The target is a nucleotidyl transferase AbiEii/AbiGii toxin family protein from Thermodesulfobacteriota, or possibly one domain of it.

Target sequence: MSGEAVIHIDILSDAQKKVLPALGKALANTDFYLAGGTALALQVGHRQSMDFDWFIPKLGDPEILFNRLKSLDIVFEIQSISFETVYLSIGTIQMSFIGYEYPMLQPKVLWTEFGVHLAGMNDIACMKLSAIASRGSRKDFF

Starting minibinder: QKSKNKKELKKLMKELLKEFKEVKKGKNPEATEKFAKKFIKRFSDIVKDSDEEDVEEFIIELYDKI

All structures and binding effects described here are predicted by a model, and none has been measured.

What does E56N do in the binder's third helix? It is predicted to be deleterious. Glu56 lies against the target's Val44 and Met121, whereas Asn56 reaches only Met121. The shorter side chain may be unable to span both here, and the starting design remains the parent sequence.

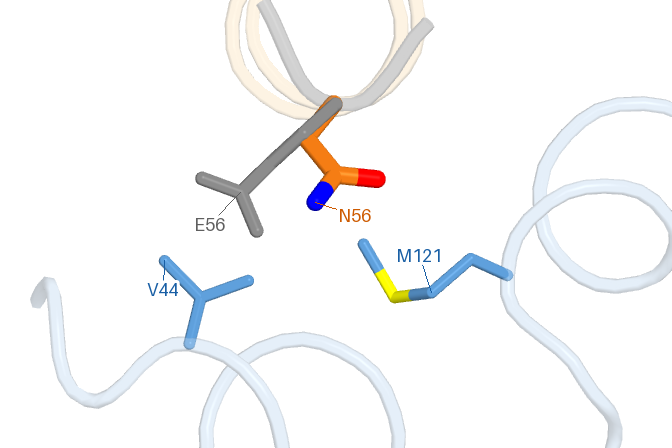
E56N beside target Val44 and Met121, with the old side chain in gray, the new one in orange and target residues in blue. Throughout, dashed lines are the polar contacts of just the one model drawn; the text follows the consensus of the predictions, so the two can differ.

How does Y63R, further along that helix, fare? The design is far less likely to bind, by the model. Tyr63 nestles among the target's Gly36, Gly37, Leu40, Ile124, Lys128 and Phe142 and hydrogen-bonds to the Ile124 backbone. With arginine, the model cannot place the binder reliably. A flexible, charged chain is probably a poor replacement for a ring in this largely nonpolar pocket.

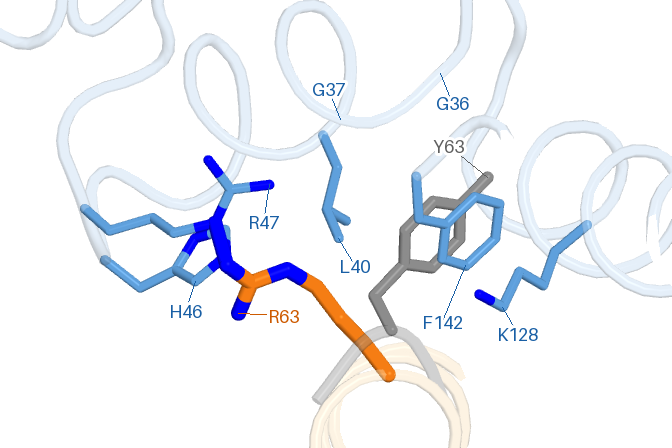
Y63R with target Gly36, Gly37, Leu40, His46, Arg47, Lys128 and Phe142.

What follows from T32R in the second helix? This substitution is predicted to be beneficial. Thr32 touches the target's Ile132, while the longer Arg32 extends to Ala133 and Arg135. Two arginines cannot form a salt bridge, so reach is a more plausible explanation than charge pairing. T32R joins the parent sequence.

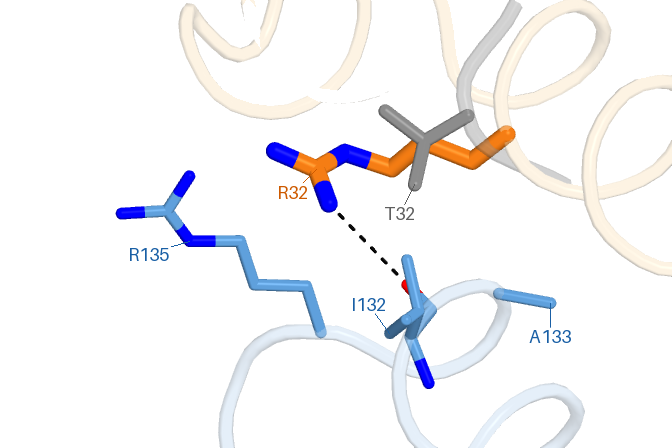
T32R with target Ile132, Ala133 and Arg135.

Does K25Q, in the first helix, change anything? It is predicted to be neutral, and the parent sequence stands. Neither lysine nor glutamine makes lasting contact with the target. The binder's Arg32 loses touch with target Arg135 at no evident cost, which suggests that this contact alone does not explain the gain from T32R.

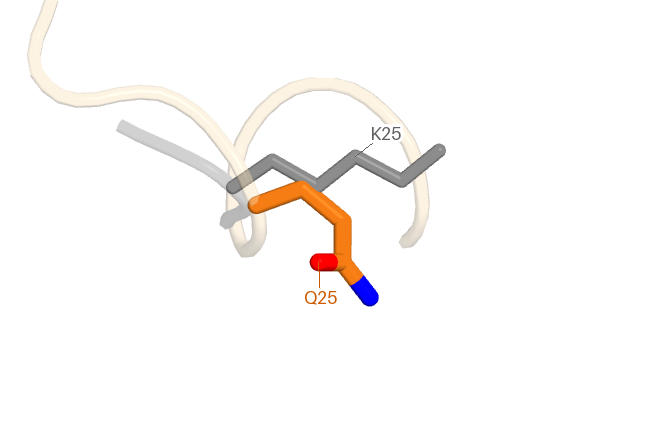
K25Q, with no target residue near enough to be drawn.

What about E33F in the second helix? By the model, the design is about as likely to bind as before, and the substitution is not kept. Glutamate and phenylalanine both merely graze the target's Ala133, so the ring finds little to cover. Elsewhere, binder Ser44 picks up target Leu105, and binder Arg32 again parts from target Arg135.

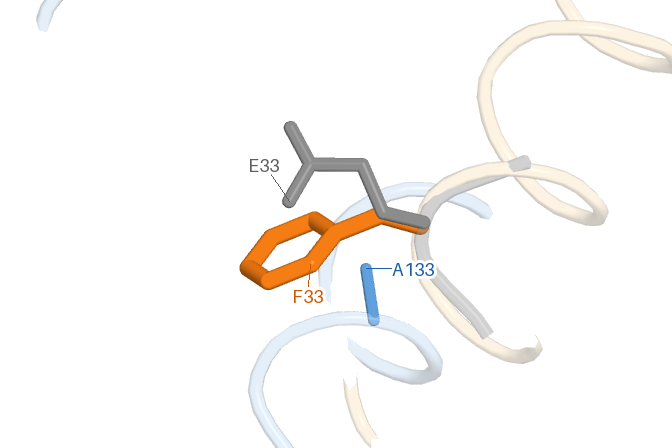
E33F beside target Ala133.

What is the effect of Y63E? It is predicted to be deleterious. Glu63 hydrogen-bonds to the target's His46, forms a salt bridge with its Arg47 and still touches Lys128, but gives up tyrosine's contacts with Gly36, Gly37, Leu40 and Ile124. Binder Ile66 also loses target Lys128, while binder Ser44 gains target Leu105. The new polar bonds apparently cannot make up for a vacated pocket.

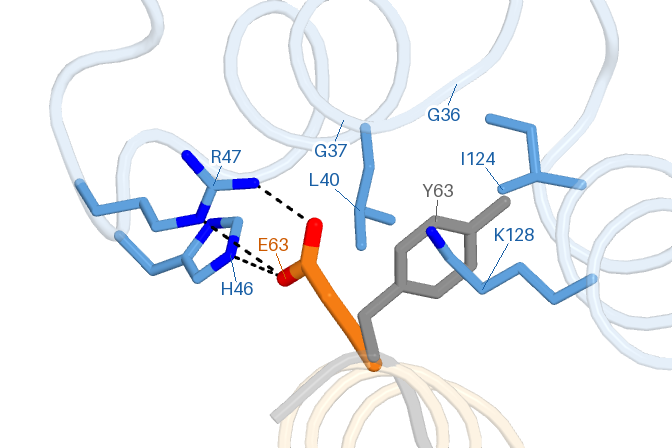
Y63E with target Gly36, Gly37, Leu40, His46, Arg47, Ile124 and Lys128.

How does I66Y, at the binder's C-terminus, turn out? The model makes this design less likely to bind. Ile66 rests against the target's Lys128 and Ile132. Tyr66 keeps Ile132 but trades the packing with Lys128 for a backbone hydrogen bond, and binder Phe35 comes away from Ile132. The larger ring may disturb the nonpolar cluster around that target residue.

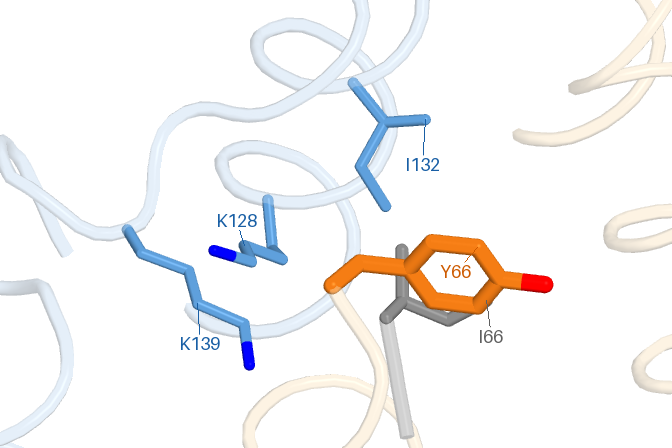
I66Y with target Lys128, Ile132 and Lys139.

What happens with R32I+L62M, in the second and third helices? The pair is predicted to be strongly deleterious. Ile32 meets the target's Ile132 and Ala133 instead of Ala133 and Arg135, while Met62 retains leucine's partners, Ala125, Lys128 and Leu129. Beyond these sites, the binder's Phe35, Ile60 and Tyr63 lose target Ile132, His46 and Gly37, respectively. Such scattered losses suggest a shifted fit, but neither substitution can be singled out.

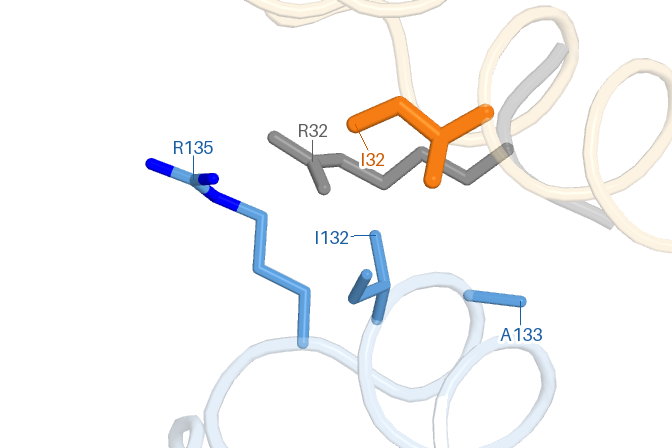
R32I, from R32I+L62M, with target Ile132, Ala133 and Arg135.

Where does K25F+F43Y, in the first two helices, leave the design? It is no more or less likely to bind, by the model, so the parent sequence is unchanged. Phe25 has no stable target partner. Tyr43 preserves phenylalanine's contacts with the target's Asn122, Ala125 and Cys126 and adds a hydrogen bond to Asn122, while binder Arg32 loses target Arg135. The new bond may only repay the cost of taking a hydroxyl out of water.

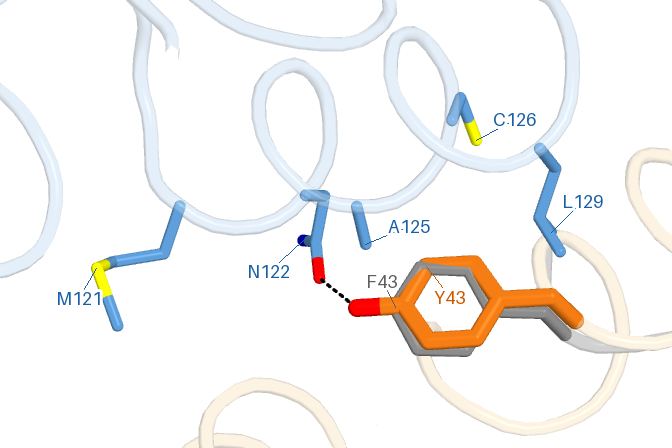
F43Y, from K25F+F43Y, with target Met121, Asn122, Ala125, Cys126 and Leu129.

What does the charge reversal K24D do in the first helix? Its predicted effect is neutral, and it is not carried forward. Lys24 has no regular partner on the target, whereas Asp24 forms a salt bridge with Arg135. At the rim of an interface, water competes for both charges, which could explain why the pairing adds so little.

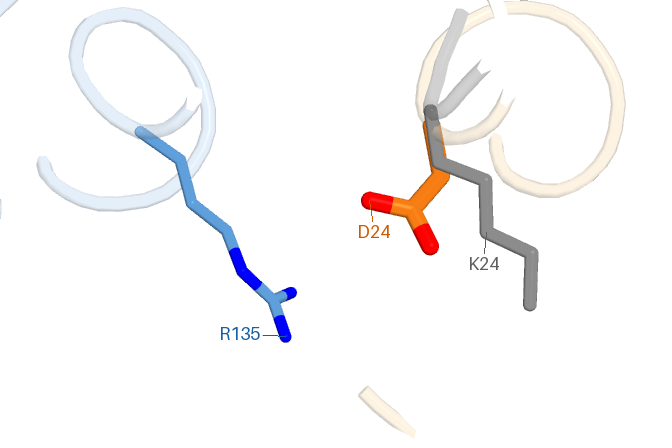
K24D beside target Arg135.

How does the third helix respond to I59M? The design becomes much less likely to bind, by the model. Met59 keeps isoleucine's contacts with the target's Leu40, Met121 and Ala125 and also reaches Ile124, but binder Leu62 loses target Leu129. A longer side chain may overfill this spot and nudge the helix away, so an added contact need not mean a closer fit.

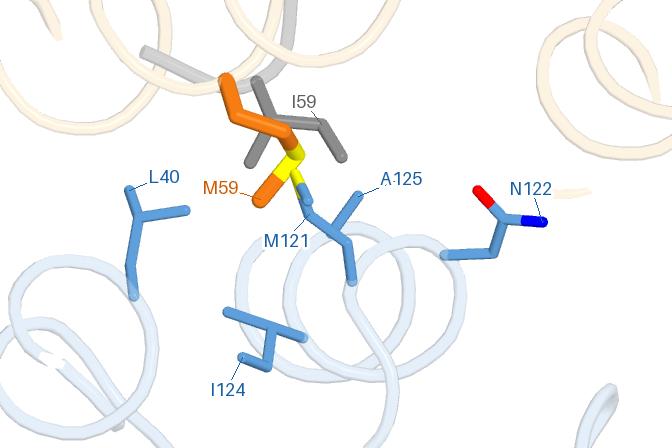
I59M with target Leu40, Met121, Asn122, Ile124 and Ala125.

And what of I59V+I60V in the same helix? Together they are predicted to be beneficial. Val59 retains the target's Leu40, Met121 and Ala125, and Val60 adds Leu40 to isoleucine's partners, Val44 and His46. Smaller branched side chains may let the helix settle more snugly, though the credit cannot be divided between them. Both enter the parent sequence alongside T32R.

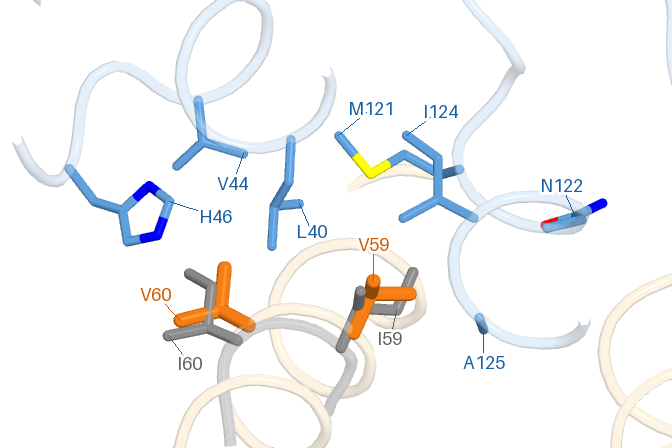
I59V+I60V with target Leu40, Val44, His46, Met121, Ile124 and Ala125.

What comes of Y63F? This step is predicted to be neutral, so tyrosine stays. Phe63 still meets the target's Gly36, Gly37, Leu40, Ile124 and Lys128 but cannot hydrogen-bond to the Ile124 backbone, and binder Leu16 loses target Leu129. Set beside the arginine and glutamate results, this implies that the ring matters much more than the hydroxyl.

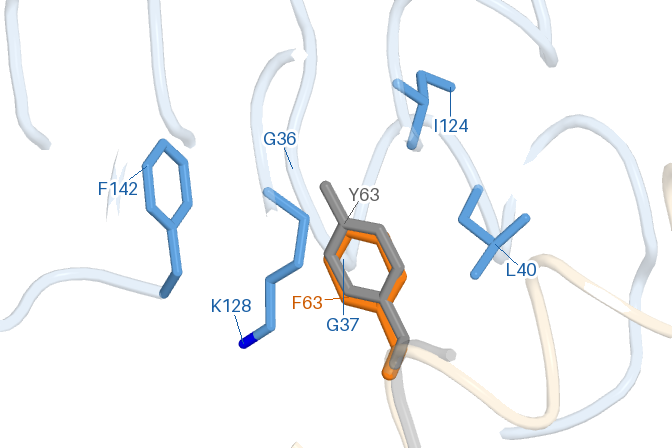
Y63F with target Gly36, Gly37, Leu40, Ile124, Lys128 and Phe142.

How does E56N behave in the present parent sequence? Here it is predicted to be neutral and is not adopted. Glu56 now touches only the target's Val44, while Asn56 touches both Val44 and Met121. The binder's Leu16 and Val60 lose target Leu129 and Leu40, respectively. Asparagine's hold on Val44 may be why the earlier penalty disappears, a reminder that a substitution's effect can depend on the surrounding sequence.

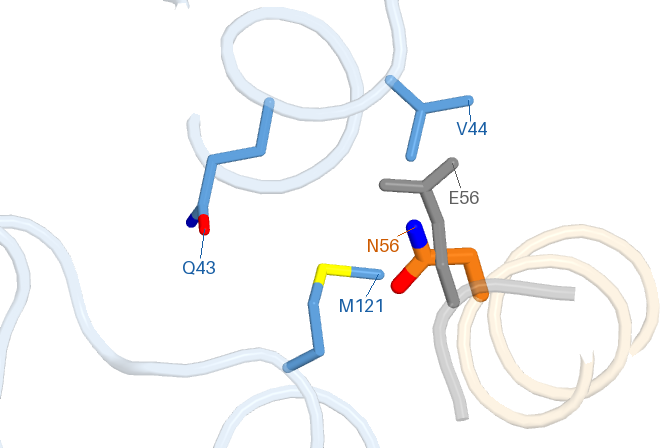
E56N with target Gln43, Val44 and Met121.

What does V55I+Y63F do to the third helix? The design is roughly as likely to bind as the parent sequence, by the model, and neither substitution is retained. Val55 only brushes the target's Met121 and Asn122, whereas Ile55 makes firmer contact with Met121. Phe63 again fills the pocket without the hydrogen bond, and binder Leu16 loses target Leu129. Since Y63F alone is neutral, V55I seems to add little.

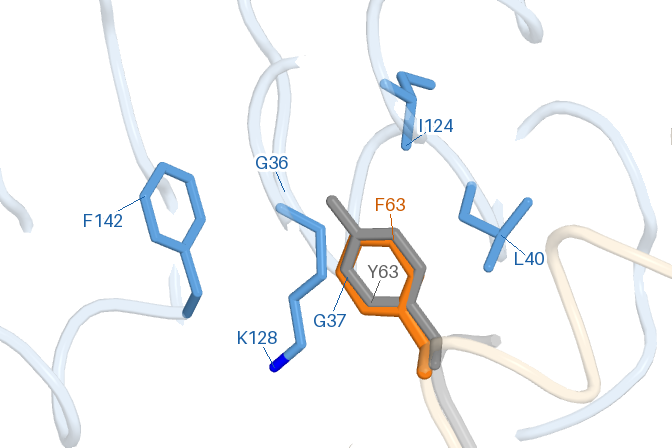
Y63F, from V55I+Y63F, with target Gly36, Gly37, Leu40, Ile124, Lys128 and Phe142.

What is the result of F35L in the second helix? It is predicted to be deleterious. Phe35 leans against the target's Ile132, but Leu35 makes no consistent contact, and binder Ile40 loses target Cys126. Leucine is also nonpolar, so the ring's size and shape are probably what is missed.

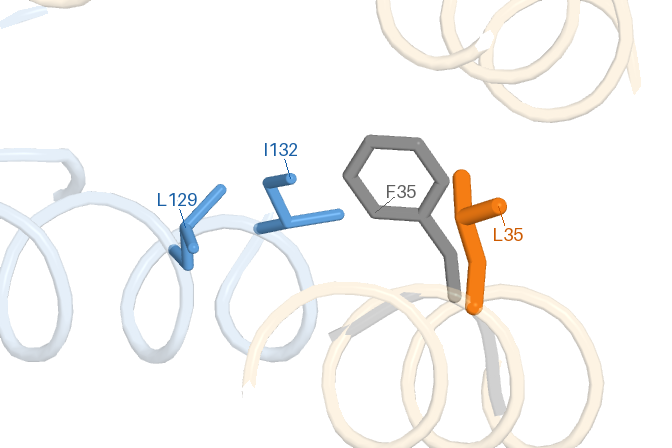
F35L with target Leu129 and Ile132.

Does F20Y, in the first helix, make a difference? By the model, the design is about equally likely to bind, and phenylalanine stays. Either ring lies against the target's Ile132. The hydroxyl gains no bond to the target and appears simply to be tolerated.

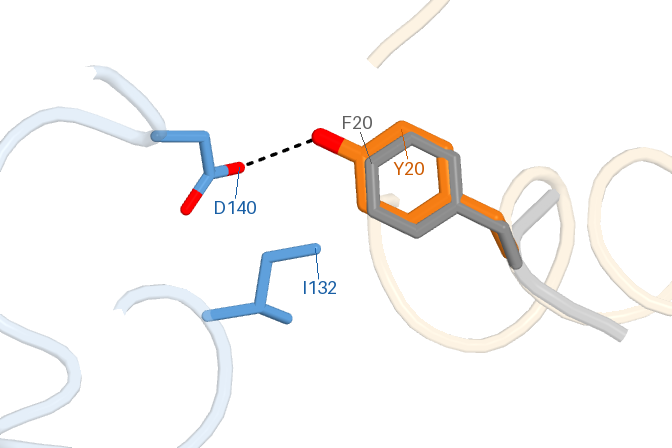
F20Y with target Ile132 and Asp140.

How does E56Y+V60S play out in the third helix? The combination is predicted to be deleterious and is set aside. Tyr56 keeps the target's Val44 and adds Met121, but Ser60 only skims Leu40, Val44 and His46, against which valine sits firmly. Lost nonpolar packing at position 60 is a plausible cause, although this step does not separate the two substitutions.

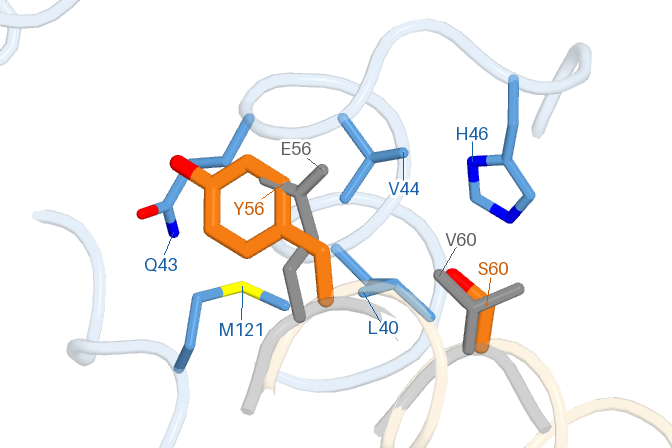
E56Y+V60S with target Leu40, Gln43, Val44, His46 and Met121.

The best design overall carries T32R+I59V+I60V. By the model, it is far more likely to bind than the starting design, and its interface is predicted with confidence.

Final sequence: QKSKNKKELKKLMKELLKEFKEVKKGKNPEAREKFAKKFIKRFSDIVKDSDEEDVEEFVVELYDKI

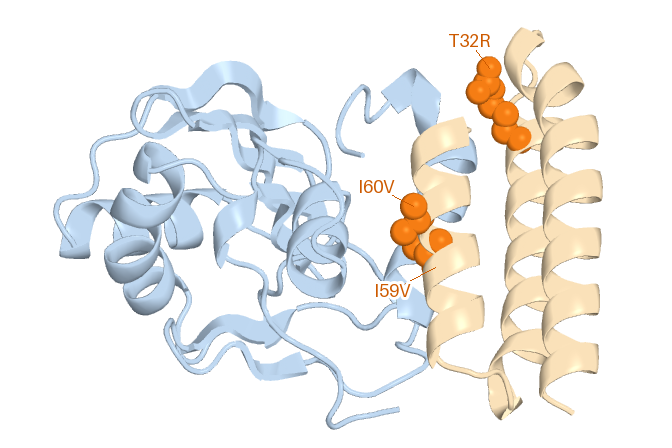
The final complex, with the target in pale blue, the binder in pale orange and side chains that differ from the start as orange spheres.

The predictions favor a closely fitted, mostly nonpolar surface, with the binder's third helix doing much of the work. Position 63 wants an aromatic ring, tyrosine or phenylalanine, among the target's Gly36, Gly37, Leu40, Ile124 and Lys128. Positions 59 and 60 do best as a pair of valines, covering target Leu40, Val44, His46, Met121 and Ala125. Binder Glu56 borders target Val44, and binder Leu62 lies across target Ala125, Lys128 and Leu129.

Around the target's Ile132, the model favors aromatic rings at binder positions 20 and 35 and isoleucine at 66. Position 43 takes phenylalanine or tyrosine against target Asn122, Ala125 and Cys126. The binder's Leu16, Ile40, Ser44 and Val47 complete the interface but are never varied. Arginine is favored at 32, although it has no steady target contact in the final complex, so the reason remains uncertain.

The predictions argue against a charge at 63, methionine at 59, leucine at 35 and tyrosine at 66, and against the combinations R32I+L62M and E56Y+V60S. The changes tried at peripheral positions 24, 25 and 33 offer little. Throughout, an extra hydrogen bond or salt bridge appears to count for less than side chains of the right size and shape.